User: How does a nanobody grip a surface where charged and polar groups mingle with nonpolar patches along helices and loops? The target is a PTS EIIB type-2 domain-containing protein from Anaerolineae.

Target sequence: MRIIIISGCSAGVAHSKMITAALRKELESRQFEVAVEEHGGWGSPKRIDSEFIRTADLVILVTAIRIMGMERFQHLPIYKEEVHKALMNPKETVDKALEMLQNVKKE

Starting nanobody: QVQLVESGGGLVQAGGSLRLSCAASGFTDRIYGAHWYRQAPGKEREWVAAINWSNGNTHYADSVKGRFTISRDNAKNTVYLQMNSLKPEDTAVYYCNVRALGRGFRPAEYWGQGTQVTVSA

Structure prediction before any mutation:
Amino acid sequence: MRIIIISGCSAGVAHSKMITAALRKELESRQFEVAVEEHGGWGSPKRIDSEFIRTADLVILVTAIRIMGMERFQHLPIYKEEVHKALMNPKETVDKALEMLQNVKKE
Amino acid sequence: QVQLVESGGGLVQAGGSLRLSCAASGFTDRIYGAHWYRQAPGKEREWVAAINWSNGNTHYADSVKGRFTISRDNAKNTVYLQMNSLKPEDTAVYYCNVRALGRGFRPAEYWGQGTQVTVSA
Repeated sequence: MRIIIISGCSAGVAHSKMITAALRKELESRQFEVAVEEHGGWGSPKRIDSEFIRTADLVILVTAIRIMGMERFQHLPIYKEEVHKALMNPKETVDKALEMLQNVKKE
Repeated sequence: QVQLVESGGGLVQAGGSLRLSCAASGFTDRIYGAHWYRQAPGKEREWVAAINWSNGNTHYADSVKGRFTISRDNAKNTVYLQMNSLKPEDTAVYYCNVRALGRGFRPAEYWGQGTQVTVSA
């Protein structure tokens, strides 16, 4: 299972890295493949490879700022979480994201 | 027992259309996404299109954008690929791919057997 983490913090990229590190550790402990994109620094973030995005399964979005280029993920389920909650309890954030997938309701 | 059965392939002249279907049966897991892939002789498998099962949002490879449309029918657990303005370069075996999540967050990825699409000049 391939999981994308998008983080963004107005306080800077260091906080974005804290968010992705916490979630990445939890996801990798469950044997998932993880790609991360960390926003909130100067300039453009290092973007995730397009092939990983096309074939990914889930996006976990943890941001306090606008994220440019979200159209790249339009075909993916997206779970949005608050910055504070993702840092305080990354295990719960991951569990809720997976619960969203398991309980997908058809519109 | 989960099965994916593709249909709708065949021989068509350039500029023609085909509609592929991928019927999913025996599913107990929740489908969250579906994809189409293709593989031409002597080439690596290529991603073609994806659909978000919940909201129907789509994404396409640049080579097919504007010509192909992925869709799904939730009631029938069926994925479609409408292929218009076909080119010889679209000749390939087309595979459907369905993504589901079982109990205990156990990921499952299912593949069809493939259906041949041949586009003559």

Model: It has to cover nonpolar surface while finding partners for the polar groups it buries. In the starting model, CDR3 lies against target M1, F32 and the helix from D95 to Q102, CDR2 meets target Q74 to L76, and CDR1 and CDR3 both reach target D57. All structures and binding outcomes here are computed, not measured. Numbering runs sequentially along each chain, without an antibody scheme.

User: The starting design is the current lead, and mutations are always in the binder. Is N52→T in CDR2 a tighter or a looser binder?

Model: Looser, by prediction. Asparagine rests against target H75 and hydrogen-bonds to the L76 backbone, whereas threonine only grazes target P77. The pose shifts and binder N57 loses its bond to the target Q74 backbone. Threonine probably lacks the reach.

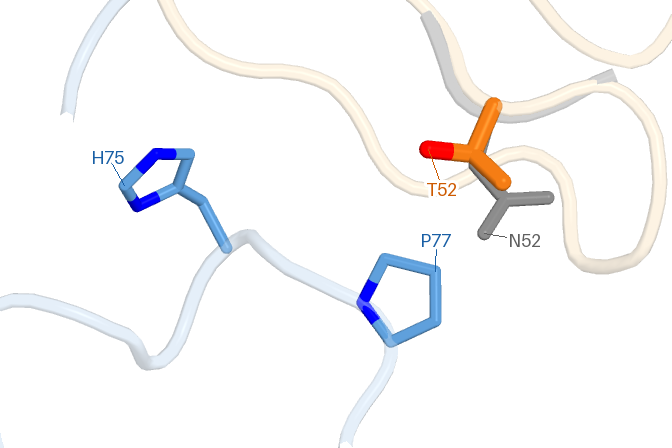
N52→T near target H75 and P77, the old binder overlaid on the new pose, with the old side chain gray, the new orange and target residues blue. Each close-up shows one of several predicted models, with close polar atoms joined by dashes; the description keeps to bonds found in a majority of the models.

User: Does L101→Y in CDR3 make the binder worse?

Model: Yes, it is predicted to bind far worse. Both side chains contact target M1, L98, L101 and Q102, though binder Y37 loses target T55. The contacts hardly explain so large a drop; the ring may be too bulky here.

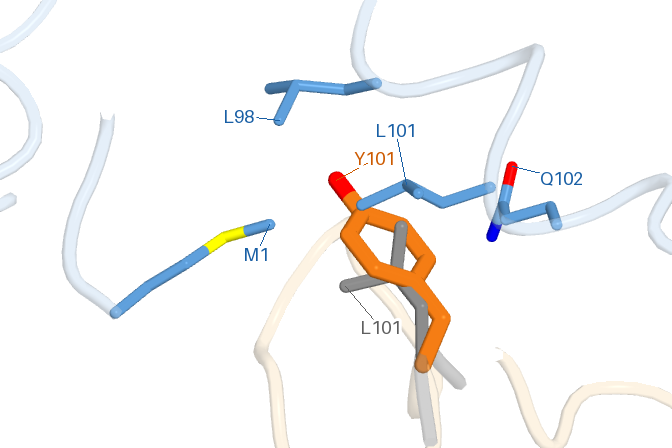
L101→Y among target M1, L98, L101 and Q102.

User: Is R99→G in CDR3 better, worse or the same?

Model: Far worse, the prediction says. Arginine forms a salt bridge with target D57 and a hydrogen bond to the T55 backbone, and glycine keeps neither. The binder shifts, and its Y32 also loses a hydrogen bond to target D57.

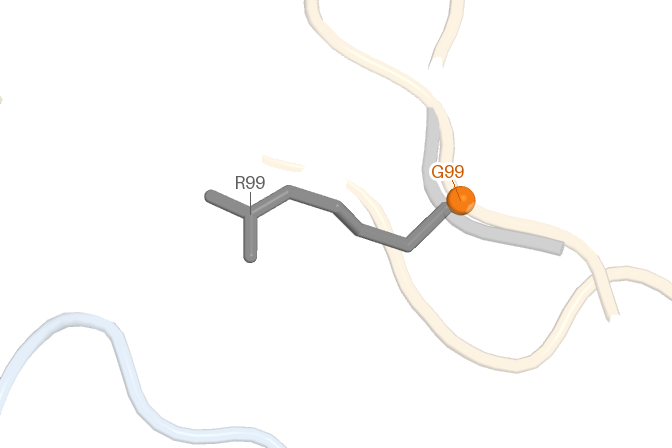
R99→G, with the old binder overlaid on the new pose.

User: After R103→L in CDR3, how well does it bind?

Model: Probably about as well as before, as modelled. Either side chain merely brushes target Q102, so the charge seems to matter little.

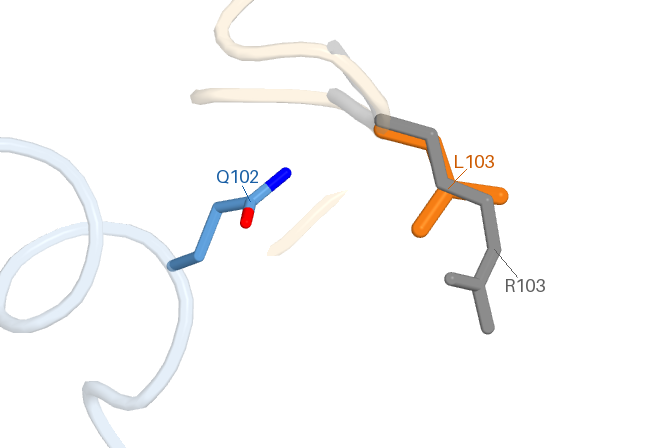
R103→L beside target Q102.

User: Is L101→E tighter or looser than the current lead?

Model: Far looser, as computed, with no reliable bound arrangement. Leucine nestles against the nonpolar side chains of target M1, L98 and L101, where burying a carboxylate would presumably be costly.

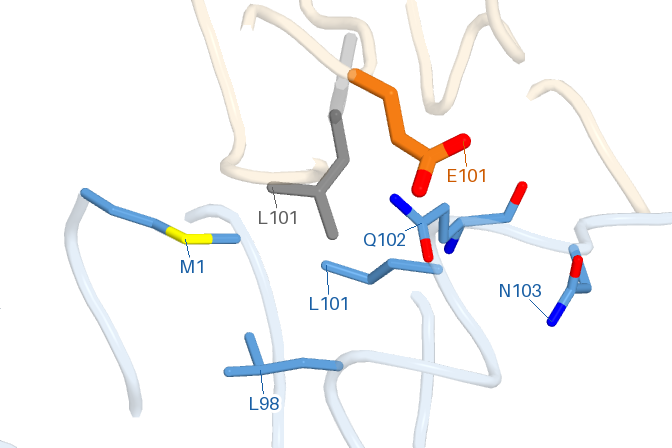
L101→E overlaid on the earlier pose, near target M1, L98, L101 and Q102.

User: Is the binder worse after R99→K?

Model: Yes, far worse in the prediction, which finds no convincing placement. Lysine keeps the positive charge, so engaging both target D57 and the T55 backbone probably takes arginine's longer reach and broad guanidinium group.

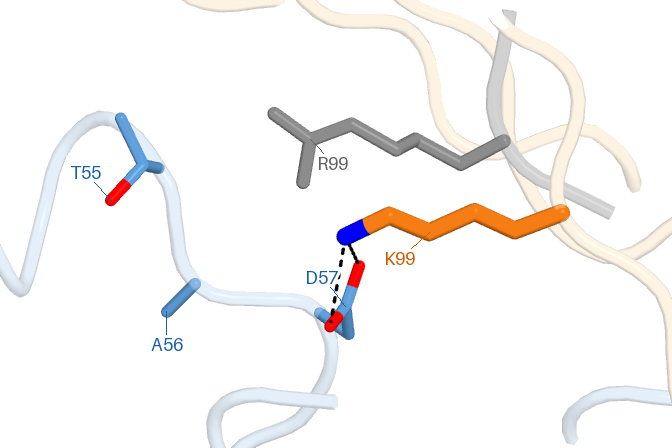
R99→K beside target T55, A56 and D57.

User: Is P107→L in CDR3 better, worse or the same?

Model: Predicted to be far worse. Proline sits against target M1 and F32, while the leucine variant cannot be positioned with confidence. Being nonpolar is apparently not enough here.

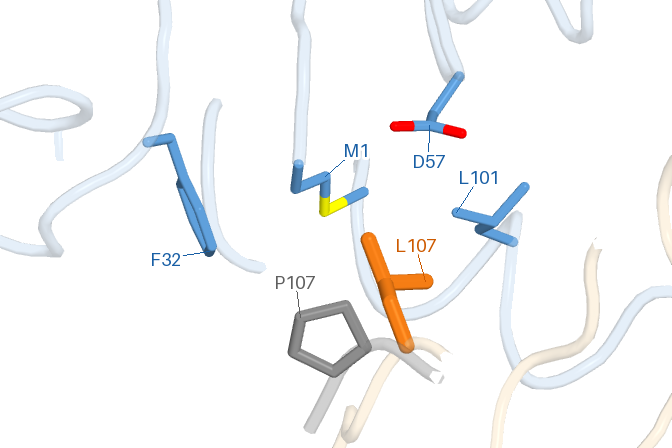
P107→L near target M1, F32, D57 and L101.

User: How well does it bind after Y32→D in CDR1?

Model: Less well than before, the model suggests. Tyrosine hydrogen-bonds to target D57 and leans on target L101, but aspartate touches only target M1. Binder A50 and N52 also lose target H75. A short acid is likely a poor partner for another acid.

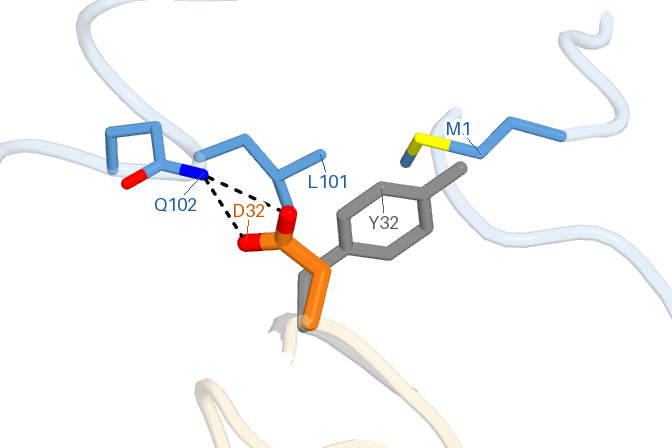
Y32→D near target M1, L101 and Q102, with the old binder overlaid on the new pose.

User: Does G102→N in CDR3 bind more tightly or more loosely?

Model: Far more loosely, by prediction, and no dependable pose emerges. Glycine's backbone hydrogen-bonds to target Q102. A side chain may crowd that close approach or disfavor the turn the loop needs.

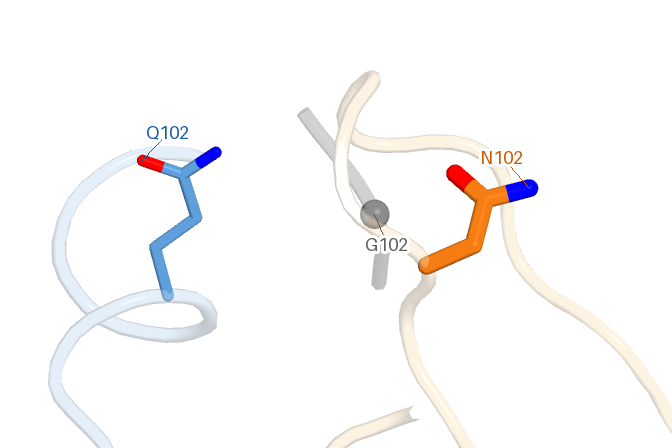
G102→N beside target Q102.

User: Is P107→S a worse binder than the current lead?

Model: Yes, it is computed to be far worse. Serine keeps proline's contact with target M1 but loses F32, and binder L101 loses target L98. Taken with the leucine result, this suggests that proline's compact ring both fits the surface and braces CDR3.

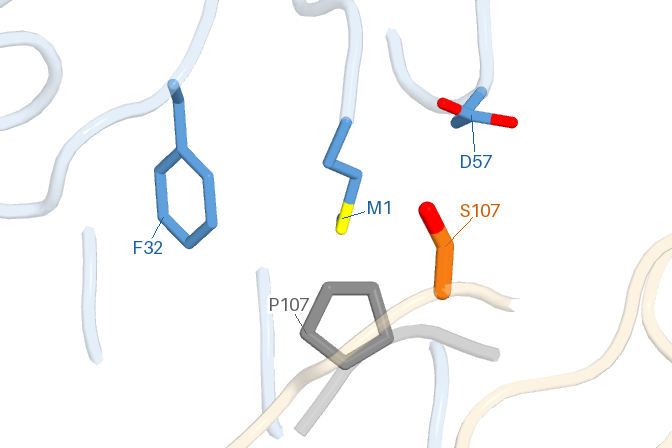
P107→S near target M1, F32 and D57.

User: Is F105→G in CDR3 better, worse or the same?

Model: Far worse, as modelled. The ring spreads over target D95, L98, E99 and Q102, while glycine just skims Q102. Binder L101 also loses target L98, and binder P107 loses target F32, so the ring may steady its neighbors too.

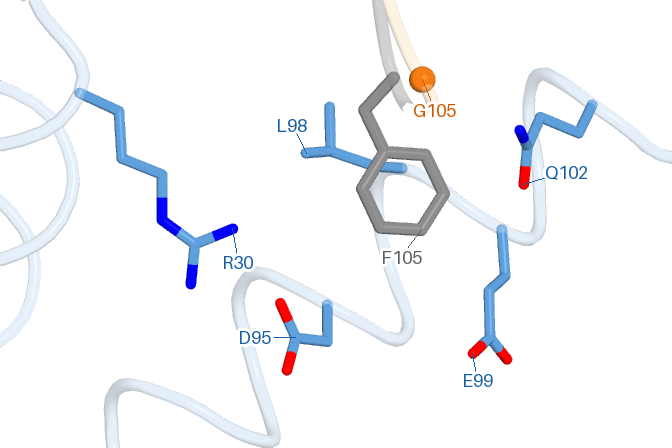
F105→G near target D95, L98, E99 and Q102.

User: After R103→N, how well does it bind?

Model: About as well as before, by prediction. Like arginine and leucine, asparagine has only glancing contact with target Q102, which suggests a tolerant position.

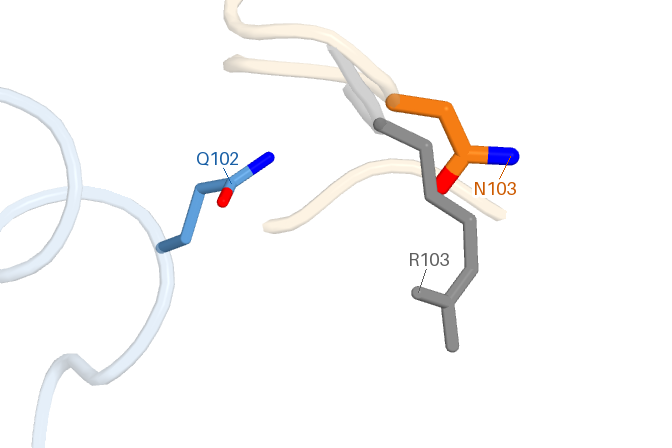
R103→N beside target Q102.

User: Is R30→T in CDR1 tighter or looser?

Model: Predicted to be tighter. Arginine simply rests against target Q102. Threonine keeps that contact, hydrogen-bonds to the Q102 backbone and also touches target V104. Its hydroxyl and methyl groups seem well matched to the end of this helix. This variant becomes the current lead.

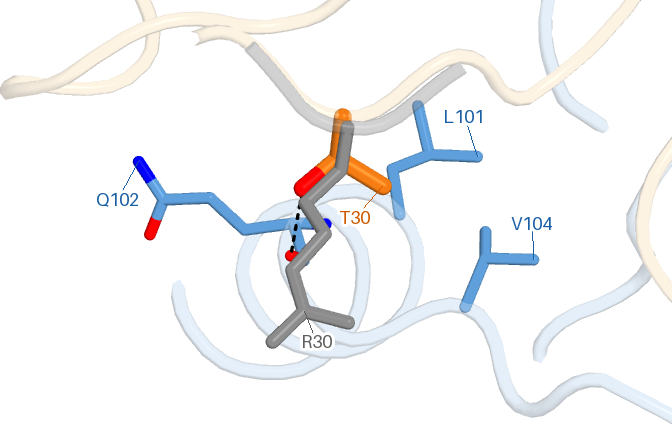
R30→T beside target L101, Q102 and V104.

User: Does adding T58→Q in CDR2 make that lead worse?

Model: No, predicted binding is about the same. Both residues hydrogen-bond to target Q74 through their own backbone, which probably explains the indifference to side chain. The lead keeps threonine.

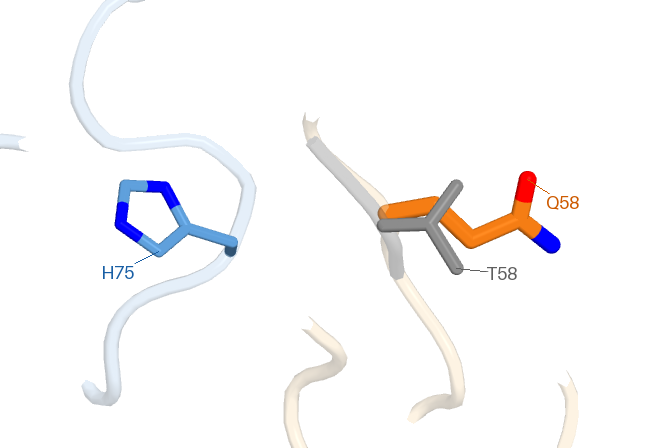
T58→Q near target H75.

User: Is F105→L better, worse or the same?

Model: Worse, in the prediction. Leucine keeps target L98, E99 and Q102 but no longer reaches D95. It probably covers the helix less fully than the flat ring does.

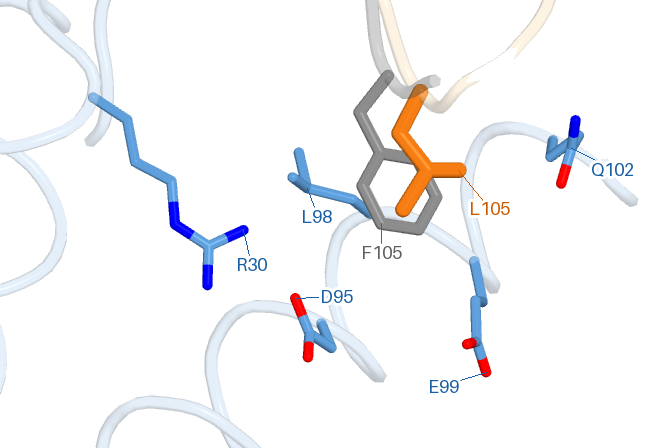
F105→L near target D95, L98, E99 and Q102.

User: How well does it bind after S54→G in CDR2?

Model: Better than before, as computed. Serine hydrogen-bonds to the target K105 backbone, whereas glycine only grazes the target's tail from V104 to E107. Meanwhile, binder R99 gains a hydrogen bond to the target A56 backbone. Dropping the side chain may let the binder settle more favorably, though the contacts leave the cause uncertain. The current lead now carries R30→T/S54→G.

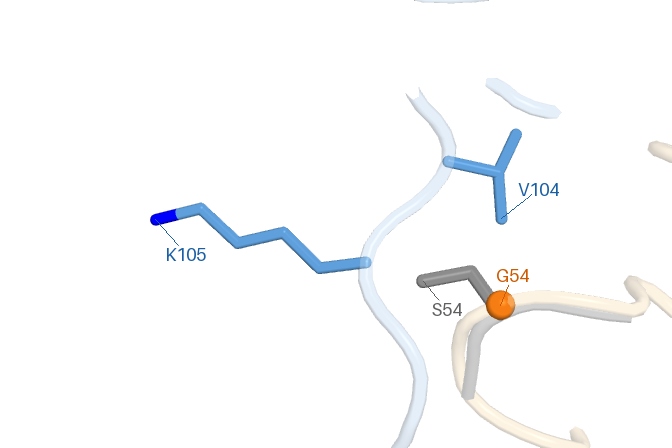
S54→G near target V104 and K105.

User: On this new background, is F105→L tighter or looser?

Model: Looser again, by prediction. Leucine holds target L98 and Q102 but loses D95 and E99. Binder T30 also loses target V104, binder L101 loses target M1, and binder R99 gives up its bond to target A56. The ring's breadth seems to matter on both backgrounds.

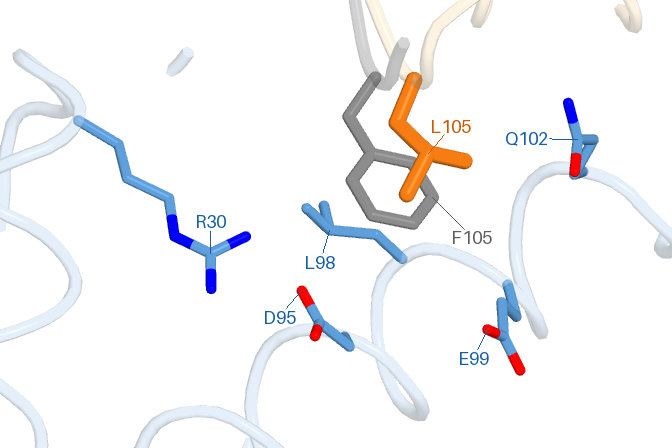
F105→L on the R30→T/S54→G background, near target D95, L98, E99 and Q102.

User: Is the binder worse after I31→V in CDR1?

Model: No, it is expected to bind about the same, and isoleucine stays. Both residues make only faint contact with target V104. Binder R99 loses its bond to the target A56 backbone without evident cost, so that bond alone may not explain the gain from S54→G.

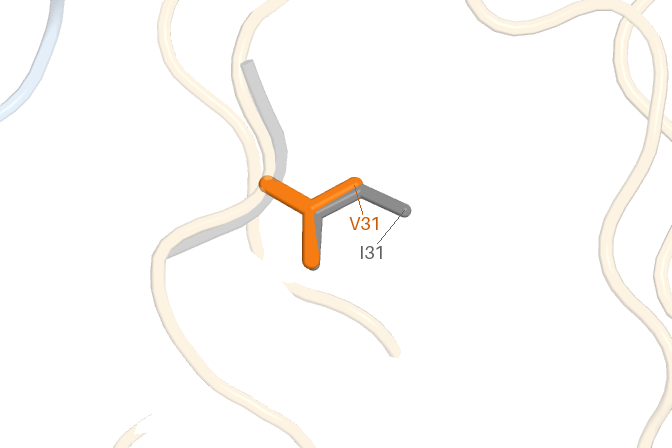
Close-up of I31→V.

User: Which design comes out best overall?

Model: The R30→T/S54→G variant, which has a confidently modelled interface and is predicted to bind far better than the starting design.

Final sequence: QVQLVESGGGLVQAGGSLRLSCAASGFTDTIYGAHWYRQAPGKEREWVAAINWGNGNTHYADSVKGRFTISRDNAKNTVYLQMNSLKPEDTAVYYCNVRALGRGFRPAEYWGQGTQVTVSA

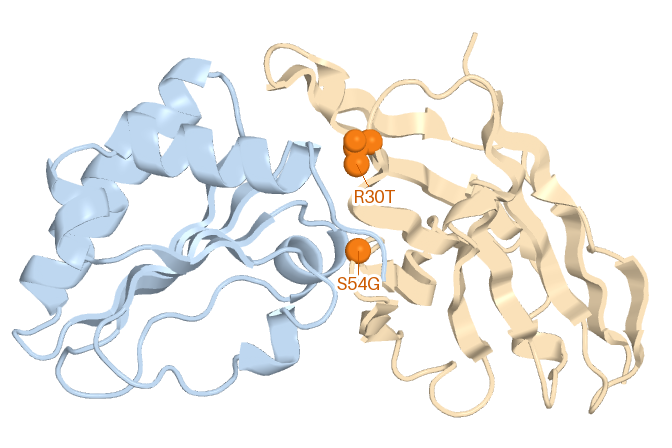
The final complex, with the target pale blue, the binder pale orange and the changes R30→T/S54→G as orange spheres.

User: What does this target want from a binder?

Model: The predictions favor a closely fitted CDR3. Binder L101 supplies a medium-sized aliphatic side chain for the patch around target M1, L98 and L101, binder F105 lays a broad ring along the helix, and binder P107 meets target M1 and F32. Binder G102 brings its backbone up to target Q102.

Among polar contacts, they favor binder R99 and Y32 as partners for target D57, and binder N52 for the target L76 backbone. Near the target's tail, they prefer small residues: threonine at binder position 30 and glycine at 54. Binder positions 31, 58 and 103 tolerate the substitutions tried.

In the binder, the predictions argue against an acid at 32 or 101, a bulky ring at 101, a smaller side chain at 52 or 105, and replacing G102, P107 or R99, where even lysine's matching charge is not enough.